Client: The target is the J domain of mouse DnaJ homolog subfamily C member 24: DWYSILGADPSANMSDLKQKYQKLILLYHPDKQSADVPAGTMEECMQKFIEIDQAWKILGNEETKKKYDLQR

The starting antibody Fv, numbered sequentially along each chain, is: VH: EVQLVQSGAEVKKPGSSVKVSCKASGYTFSNGDLSWVRQAPGQGLEWMGEIIPVADVTYYAQKFQGRVTITADESTSTAYMELSSLRSEDTAVYYCARGLSFFYGLDYWGQGTLVTVSS VL: NFMLTQPHSVSESPGKTVTISCTRSSGSIDDASVQWYQQRPGSAPTTVIYRGNKRPSGVPDRFSGSIDSSSNSASLTISGLKTEDEADYYCQSYDRDNFATVFGGGTKLTVL

A model of the two together, with the target as the first chain:
């Protein structure tokens, strides 16, 4: 579920979805990770970053979001 | 090995349409997005749009909105780009290219399809 | 929408070093990854740099990439130039707000 990838309620409006997305890409950006990240977490961060961007491609446009909502 | 094989060169008249195919192999088709990029003679690369097969979502560059249609047939692992209302300035090589995510860009390219629009 | 601006052409002698710039017109160069493609005449482009500074397998280490946030630009540096490096080079990034791939205008590298 693309909403769960963004940590968002399916009823969230576009502004809320964008804020969730922007916060998550900063948190998981593979080139900007904190030195405190445990060994092995970098691969998980890359995977999460890719998923977050895919979710944004679906939910970040009103037309594509409406299409997804009708099918889910 | 990842391969993208495109349909052959075409000569078209102004006002007509062209549909270029791109058959993918060497990876699970729904795992990658497919972009279409064109290049007019002596010019740079111009992104036309992409399809995201896992979600059946397309995005188009604003310049081509309304004239381009990008589709995919998962059963044949083939993407298509159709450009309508052709003009002479649409003469170009048309490439398909795979991106696993925008994060990695376009990692594999088709061989290109020359479309010539002349009266 | 933003643009990526590259010099139209650069030239340099074999064995020397060249740097090709790619400047983003609005928004931050750090908003998305930057790729560099090499295109030889008659061929499809191939990736020489992705994620700003990474090389795909098979790309020589004399190709390097960098990001300069203060000038809002990316750079491709080719050291130890060889005649086979003569090609067109394109930077590319992604417009997250408009869901669009953006290419730079391209740079013709001549090795003299």
């Amino acid at each position: 579920d693309w909403y769960s990838i963004l940590g968002a309620d399916p009823s969230a409006n576009m502004s809320d979805l964008k804020q969730k997305y922007q916060k998550l890409i900063l948190l998981y950006h593979p080139d900007k990770q904190s030195a405190d990240v445990p060994a092995g977490t970098m691969e998980e961060c890359m995977q999460k970053f890719i998923e977050i961007d895919q979710a944004w491609k679906i939910l970040g446009n009103e037309e594509t979001k409406k299409k997804y909502d009708l099918q889910r | 090995e990842v391969q993208l094989v495109q349909s052959g060169a075409e000569v078209k008249k102004p006002g007509s349409s062209v549909k270029v195919s791109c058959k993918a192999s060497g990876y699970t088709f729904s795992n990658g997005d497919l972009s279409w990029v064109r290049q007019a003679p002596g010019q740079g690369l111009e992104w036309m749009g992409e399809i995201i097969p896992v979600a059946d979502v397309t995005y188009y560059a604003q310049k081509f909105q309304g004239r381009v249609t990008i589709t995919a047939d998962e059963s044949t692992s083939t993407a298509y780009m159709e450009l309508s209302s052709l003009r002479s300035e649409d003469t170009a090589v048309y490439y398909c290219a795979r991106g696993l995510s925008f994060f990695y860009g376009l990692d594999y390219w088709g061989q290109g399809t020359l479309v010539t629009v002349s009266s | 929408n933003f643009m990526l601006t590259q010099p139209h052409s650069v030239s340099e002698s074999p064995g020397k070093t060249v740097t090709i710039s790619c400047t983003r017109s609005s928004g931050s160069i750090d908003d998305a990854s930057v790729q560099w493609y090499q295109q030889r005449p008659g061929s499809a482009p191939t990736t020489v740099i992705y994620r700003g500074n990474k090389r795909p397998s098979g790309v020589p280490d004399r190709f390097s990439g960098s990001i300069d946030s203060s000038s809002n630009s990316a750079s491709l540096t080719i050291s130890g130039l060889k005649t086979e490096d003569e090609a067109d080079y394109y930077c590319q990034s992604y417009d997250r707000d408009n869901f669009a791939t953006v290419f730079g205008g391209g740079t013709k590298l001549t090795v003299l």

Consultant: Every structure and outcome here is predicted, and none comes from measurement.

Client: In which direction do VH F103K, VL Y94E and VL R96Y push binding?

Consultant: Sharply downward, by prediction. Originally VH F103 rests on the target's P30 and F49, VL Y94 grazes its K57, and VL R96 pairs with its D53 and hydrogen-bonds to its Y21 and W56. The variant has no reliable pose, so blaming lost packing or charge pairing is only an inference.

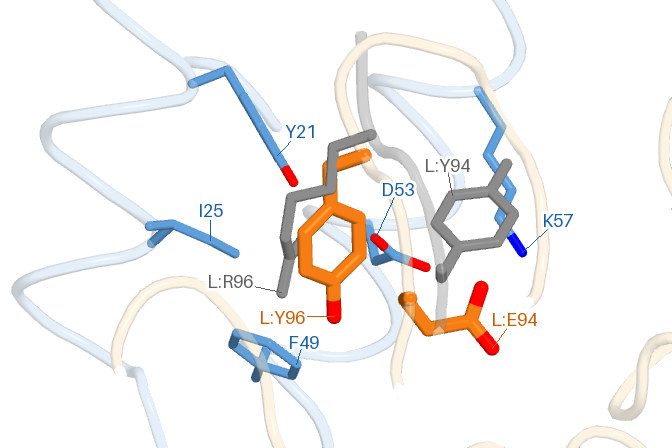
VL R96Y and VL Y94E, old side chains gray and new ones orange, with target Y21, D53 and K57 in blue. Dashes in these pictures mark polar contacts in a single prediction; the text goes by what most predictions agree on, which may be fewer bonds.

Client: Could you say whether the binder attaches better after VH F102Y?

Consultant: Yes, it is predicted to, and this becomes the running best. Both rings lie against target D53 and K57, but the variant adds a backbone hydrogen bond to D53, which VH S101 now also touches. The new hydroxyl has no evident partner, so the loop may simply sit better.

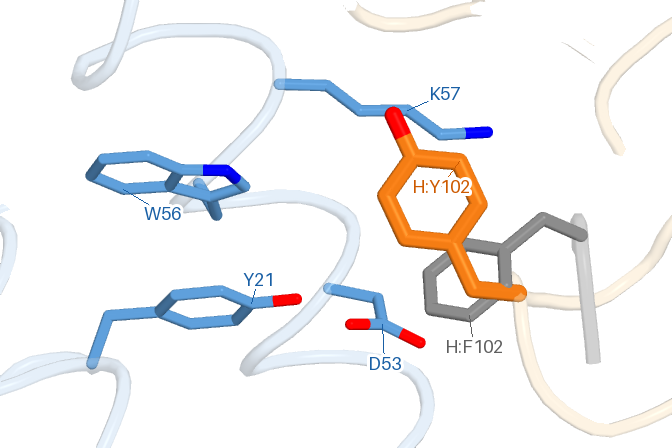
VH F102Y with target Y21, D53, W56 and K57.

Client: Compare the VH N31K, S101P and F103I variant with the running best: which binds more tightly?

Consultant: The running best, as modelled. The binder shifts, VH 103 leaves target H29, P30 and F49, and VH 31 loses its faint touch on target Q54. Proline only brushes target I50 and D53, where serine sat snugly. It may distort CDR-H3, though no change is isolated.

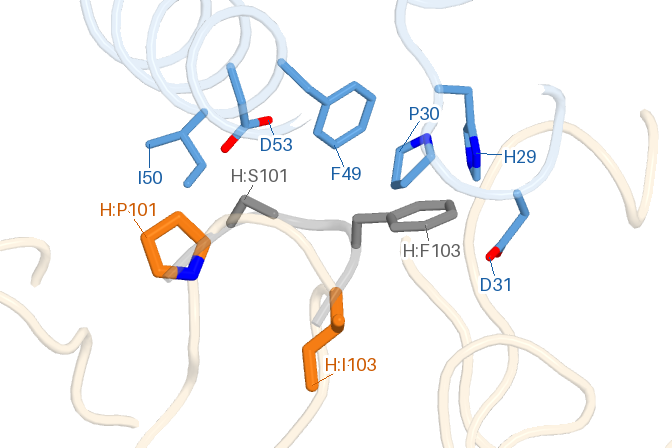
VH F103I and S101P with target H29, P30, F49, I50 and D53.

Client: Which way do VH I52L, Y102F and F103Y move binding?

Consultant: Nowhere much in the prediction, so the running best stays. Leucine keeps isoleucine's contact with target K57, VH 102 keeps its backbone bond, and VH Y103 adds a hydrogen bond to target H29. Meanwhile VL R96 loses its bonds to target Y21 and D53, so gains and losses may cancel.

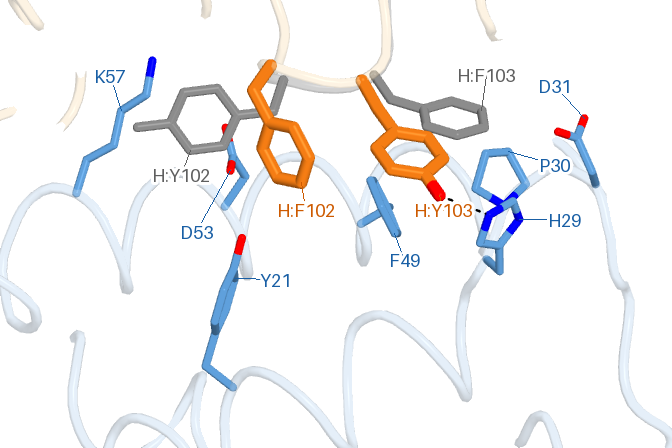
VH F103Y and Y102F with target H29, P30, F49 and D53.

Client: Does the binder attach better after VH I52L, VH Y102F and VL R96L?

Consultant: No, it is expected to attach less well. Both VH changes also appear in the previous, neutral variant, which casts suspicion on VL R96L. Leucine still touches target Y21, but cannot supply arginine's hydrogen bond to it or the salt bridge to target D53.

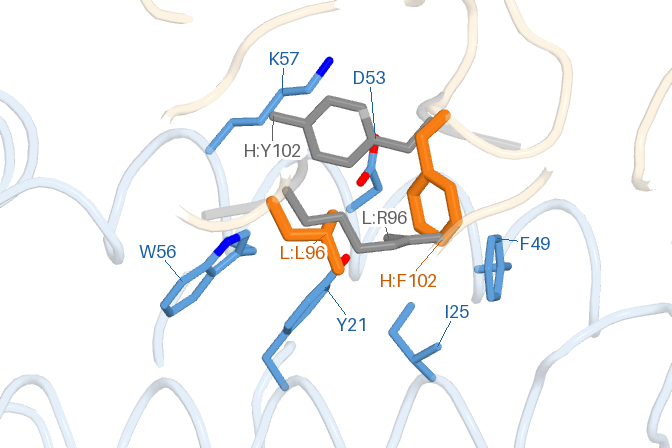
VH Y102F and VL R96L with target Y21, F49, D53 and W56.

Client: Which binds more tightly, the VH A55W variant or the running best?

Consultant: The running best, by a wide predicted margin. This CDR-H2 alanine fits against target I58, and with tryptophan no dependable pose emerges. The site probably lacks room for so large a ring.

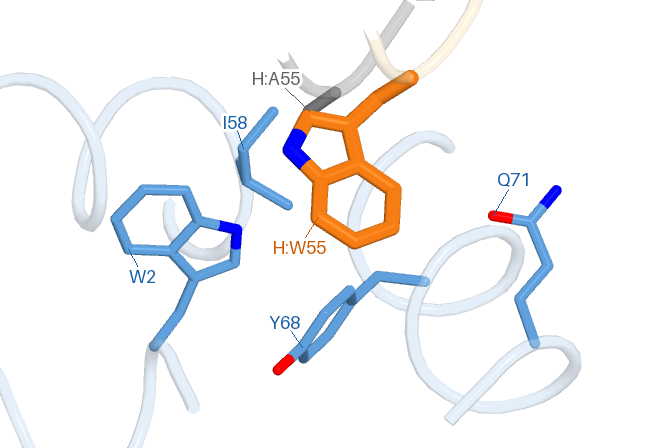
VH A55W with target W2, I58, Y68 and Q71.

Client: In which direction do VH D33L, D56E and Y102E push binding?

Consultant: Downward, as computed. VH 33 loses its salt bridge to target K57, and VH 56 loses its bridge to target K67 despite keeping the charge, suggesting that length matters. VH E102 also puts an acid beside target D53, where repulsion is likely.

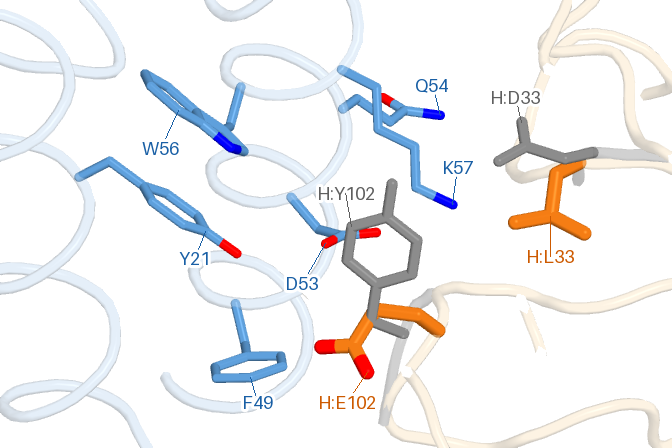
VH Y102E and D33L with target D53, Q54 and K57.

Client: Could you say whether attachment improves with VH D33S, V54I and F103S?

Consultant: No, it is predicted to be far weaker, with no trustworthy pose. In the running best, VH D33 pairs with target K57, VH V54 meets target W2, and VH F103 covers target H29, P30 and F49. The serines plausibly give up both charge and nonpolar surface.

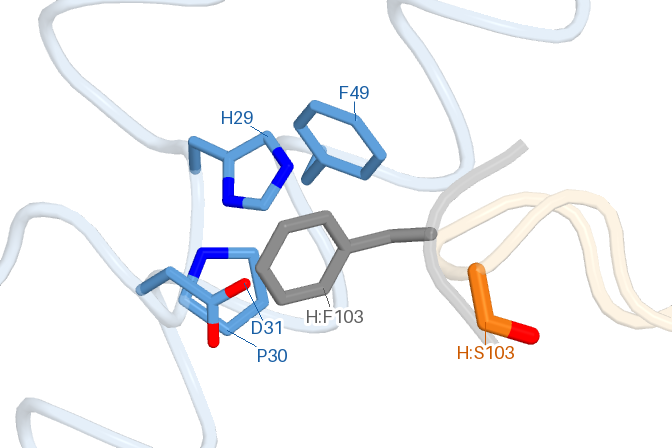
VH F103S with target H29, P30, D31 and F49.

Client: Set VH Y102F, VH F103Y and VL F99H against the running best: which holds more tightly?

Consultant: The running best, by prediction. VL F99 spreads across target W56, K57, G60 and N61, whereas histidine lies only on W56 and bonds to the G60 backbone. That reduced coverage may outweigh the hydrogen bonds VH Y103 gains to target H29 and D31.

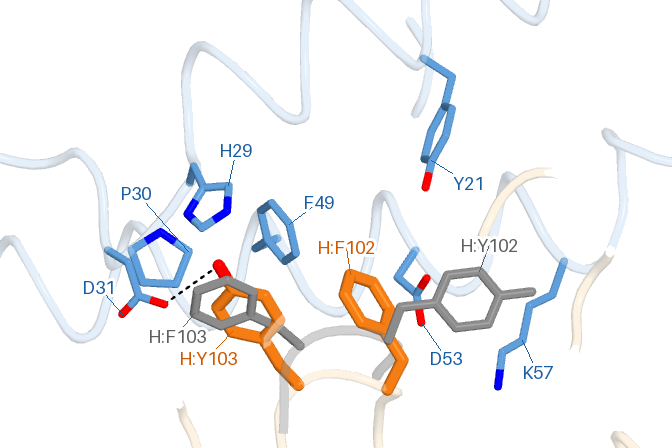
VH F103Y and Y102F with target H29, D31, F49 and D53.

Client: Where do VH N31K, G32Y and F103I take binding?

Consultant: Strongly upward in the prediction, and all three join the running best. Isoleucine here covers target H29, P30 and F49 as phenylalanine did. VH 31 still just skims target Q54, and VH 32 still lacks a steady partner. VH Y102 trades target K57 for I25 and F49, while VL R96 loses its salt bridge. These contacts do not readily explain so large a gain.

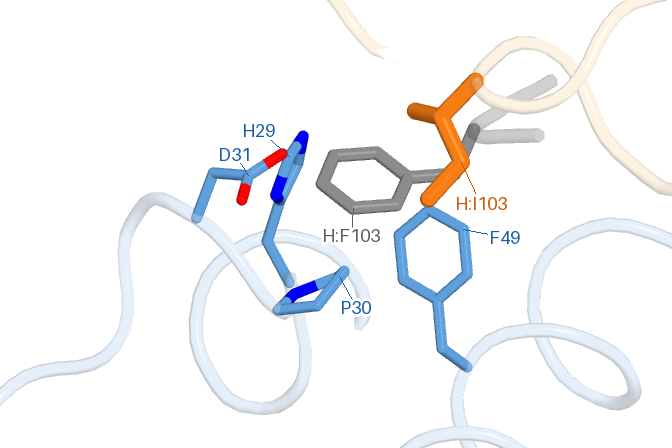
VH F103I with target H29, P30, D31 and F49.

Client: Does the binder attach better with VH A55Y, VH D56G and VL N98D?

Consultant: No, its modelled binding is much weaker. Tyrosine keeps alanine's contact with target W2 but exchanges I58 for Y68, and glycine keeps the backbone bond to target K67 without the salt bridge. VL 98 has no steady contact either way, making the CDR-H2 changes the likelier causes.

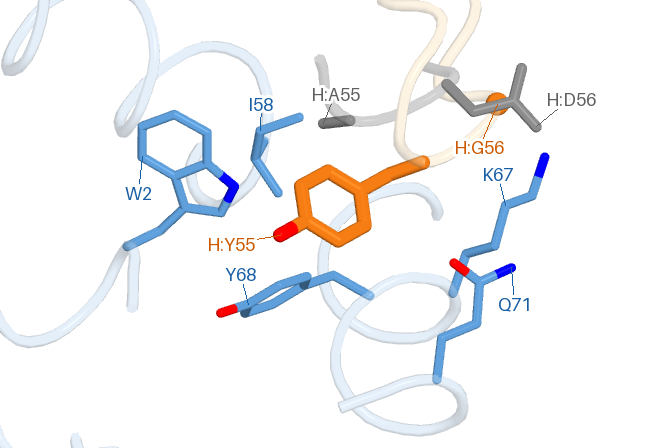
VH A55Y and D56G with target W2, I58, K67 and Y68.

Client: Compare VH D56Q, VL Y94E and VL R96F with the running best: which binds more tightly?

Consultant: The running best is predicted to, by far, and the variant cannot be placed with confidence. Glutamine lacks the charge that pairs with target K67, and phenylalanine cannot reproduce arginine's hydrogen bond to target Y21. VL Y94 only grazes target K57, so its share is unclear.

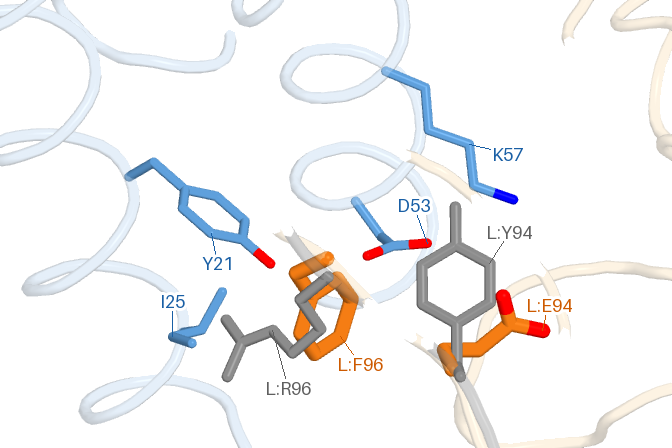
VL R96F and Y94E with target Y21, I25, D53 and K57.

Client: In which direction do VH S30N, D56M and S101Y push binding?

Consultant: Steeply downward, as computed. Methionine lets go of target K67. VH S101 touches target F49 and hydrogen-bonds to D53, whereas tyrosine reaches target I50 and Q54 instead. VH 30 stays marginal, so the other two changes probably matter more.

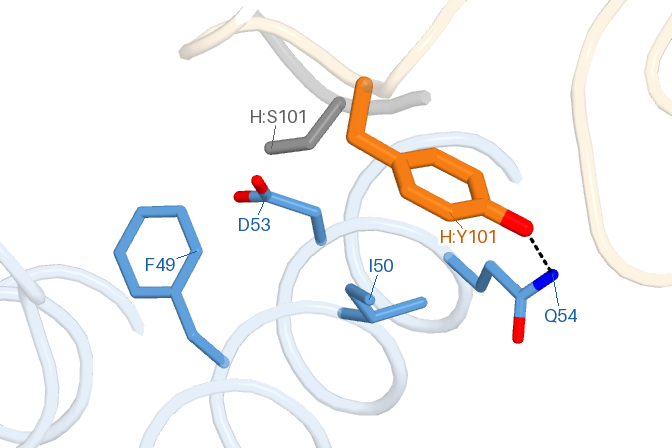
VH S101Y with target F49, I50, D53 and Q54.

Client: Is attachment better after VH G99S, VH I103P and VL G52N?

Consultant: No, it is expected to be far worse. The binder shifts and VH 103 loses target H29, P30 and F49. Neither glycine position has a steady contact before or after. Proline may bend CDR-H3 away, although replacing glycines can also reshape loops.

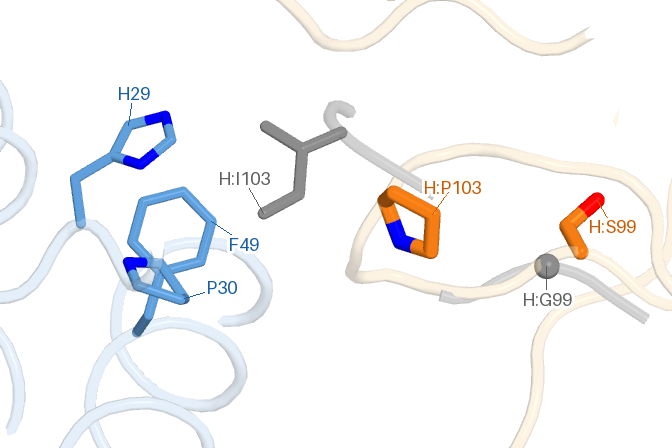
VH I103P and G99S with target H29, P30 and F49.

Client: Which binds more tightly, the running best or a variant with VH T58Q, VH G99M and VL A100V?

Consultant: The variant, by prediction, so it becomes the running best. Of these previously noncontacting positions, only VH M99 reaches the target, brushing K57. VH Y32 takes over from VH L100 against target I50, hinting at an indirect effect, but the contacts leave the cause open.

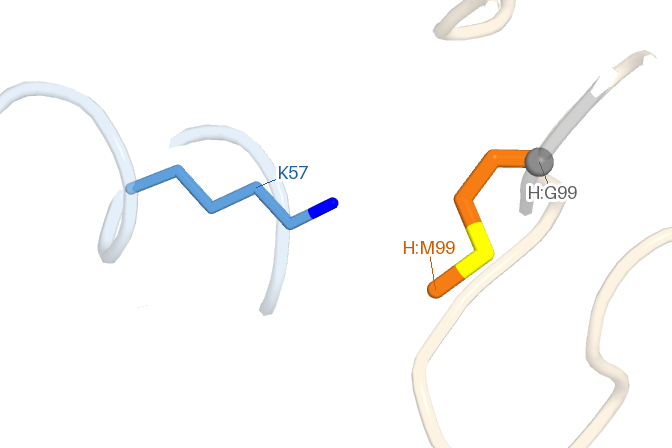
VH G99M with target K57.

Client: Which way does VH K31L move binding?

Consultant: Predicted binding stays about level, and lysine is retained. Its glancing contacts with target Q47, I50 and Q54 give way to a backbone hydrogen bond to Q54, while VH S101 loses its bond to target D53. This CDR-H1 side chain seems to matter little.

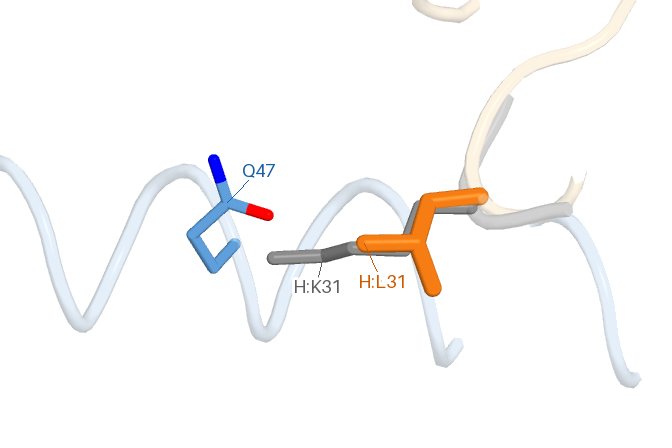
VH K31L with target Q47.

Client: Which design is best overall?

Consultant: The one carrying VH N31K, G32Y, T58Q, G99M, F102Y and F103I with VL A100V. It has a confidently modelled interface and is predicted to bind far better than the start: VH: EVQLVQSGAEVKKPGSSVKVSCKASGYTFSKYDLSWVRQAPGQGLEWMGEIIPVADVQYYAQKFQGRVTITADESTSTAYMELSSLRSEDTAVYYCARMLSYIYGLDYWGQGTLVTVSS VL: NFMLTQPHSVSESPGKTVTISCTRSSGSIDDASVQWYQQRPGSAPTTVIYRGNKRPSGVPDRFSGSIDSSSNSASLTISGLKTEDEADYYCQSYDRDNFVTVFGGGTKLTVL

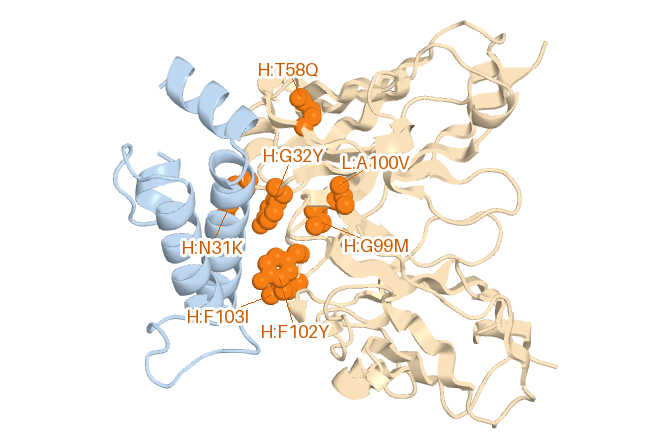
The final complex, target pale blue and binder pale orange, with side chains that differ from the start as orange spheres.

Client: What does this target want from a binder?

Consultant: The predictions favor acids facing its lysines: VH D33 and E50 at target K57, and VH D56 at target K67. In CDR-H3 they favor a small polar VH S101 and an aromatic VH Y102 at target F49 and D53, followed by isoleucine or an aromatic ring at VH 103 over target H29, P30 and F49.

Around these, they favor compact nonpolar VH I52, A55 and V57 on target I58, VL F99 across target W56 to G60, VL R96 donating a hydrogen bond to target Y21, and VH Y32 against target Q47 and I50.

They disfavor large rings at VH 55, replacing VH D33, VH D56 or VL R96, an acid beside target D53, and proline at VH 101 or 103. Only the warning about VH 55 rests on a lone change; the others are inferred from changes made together.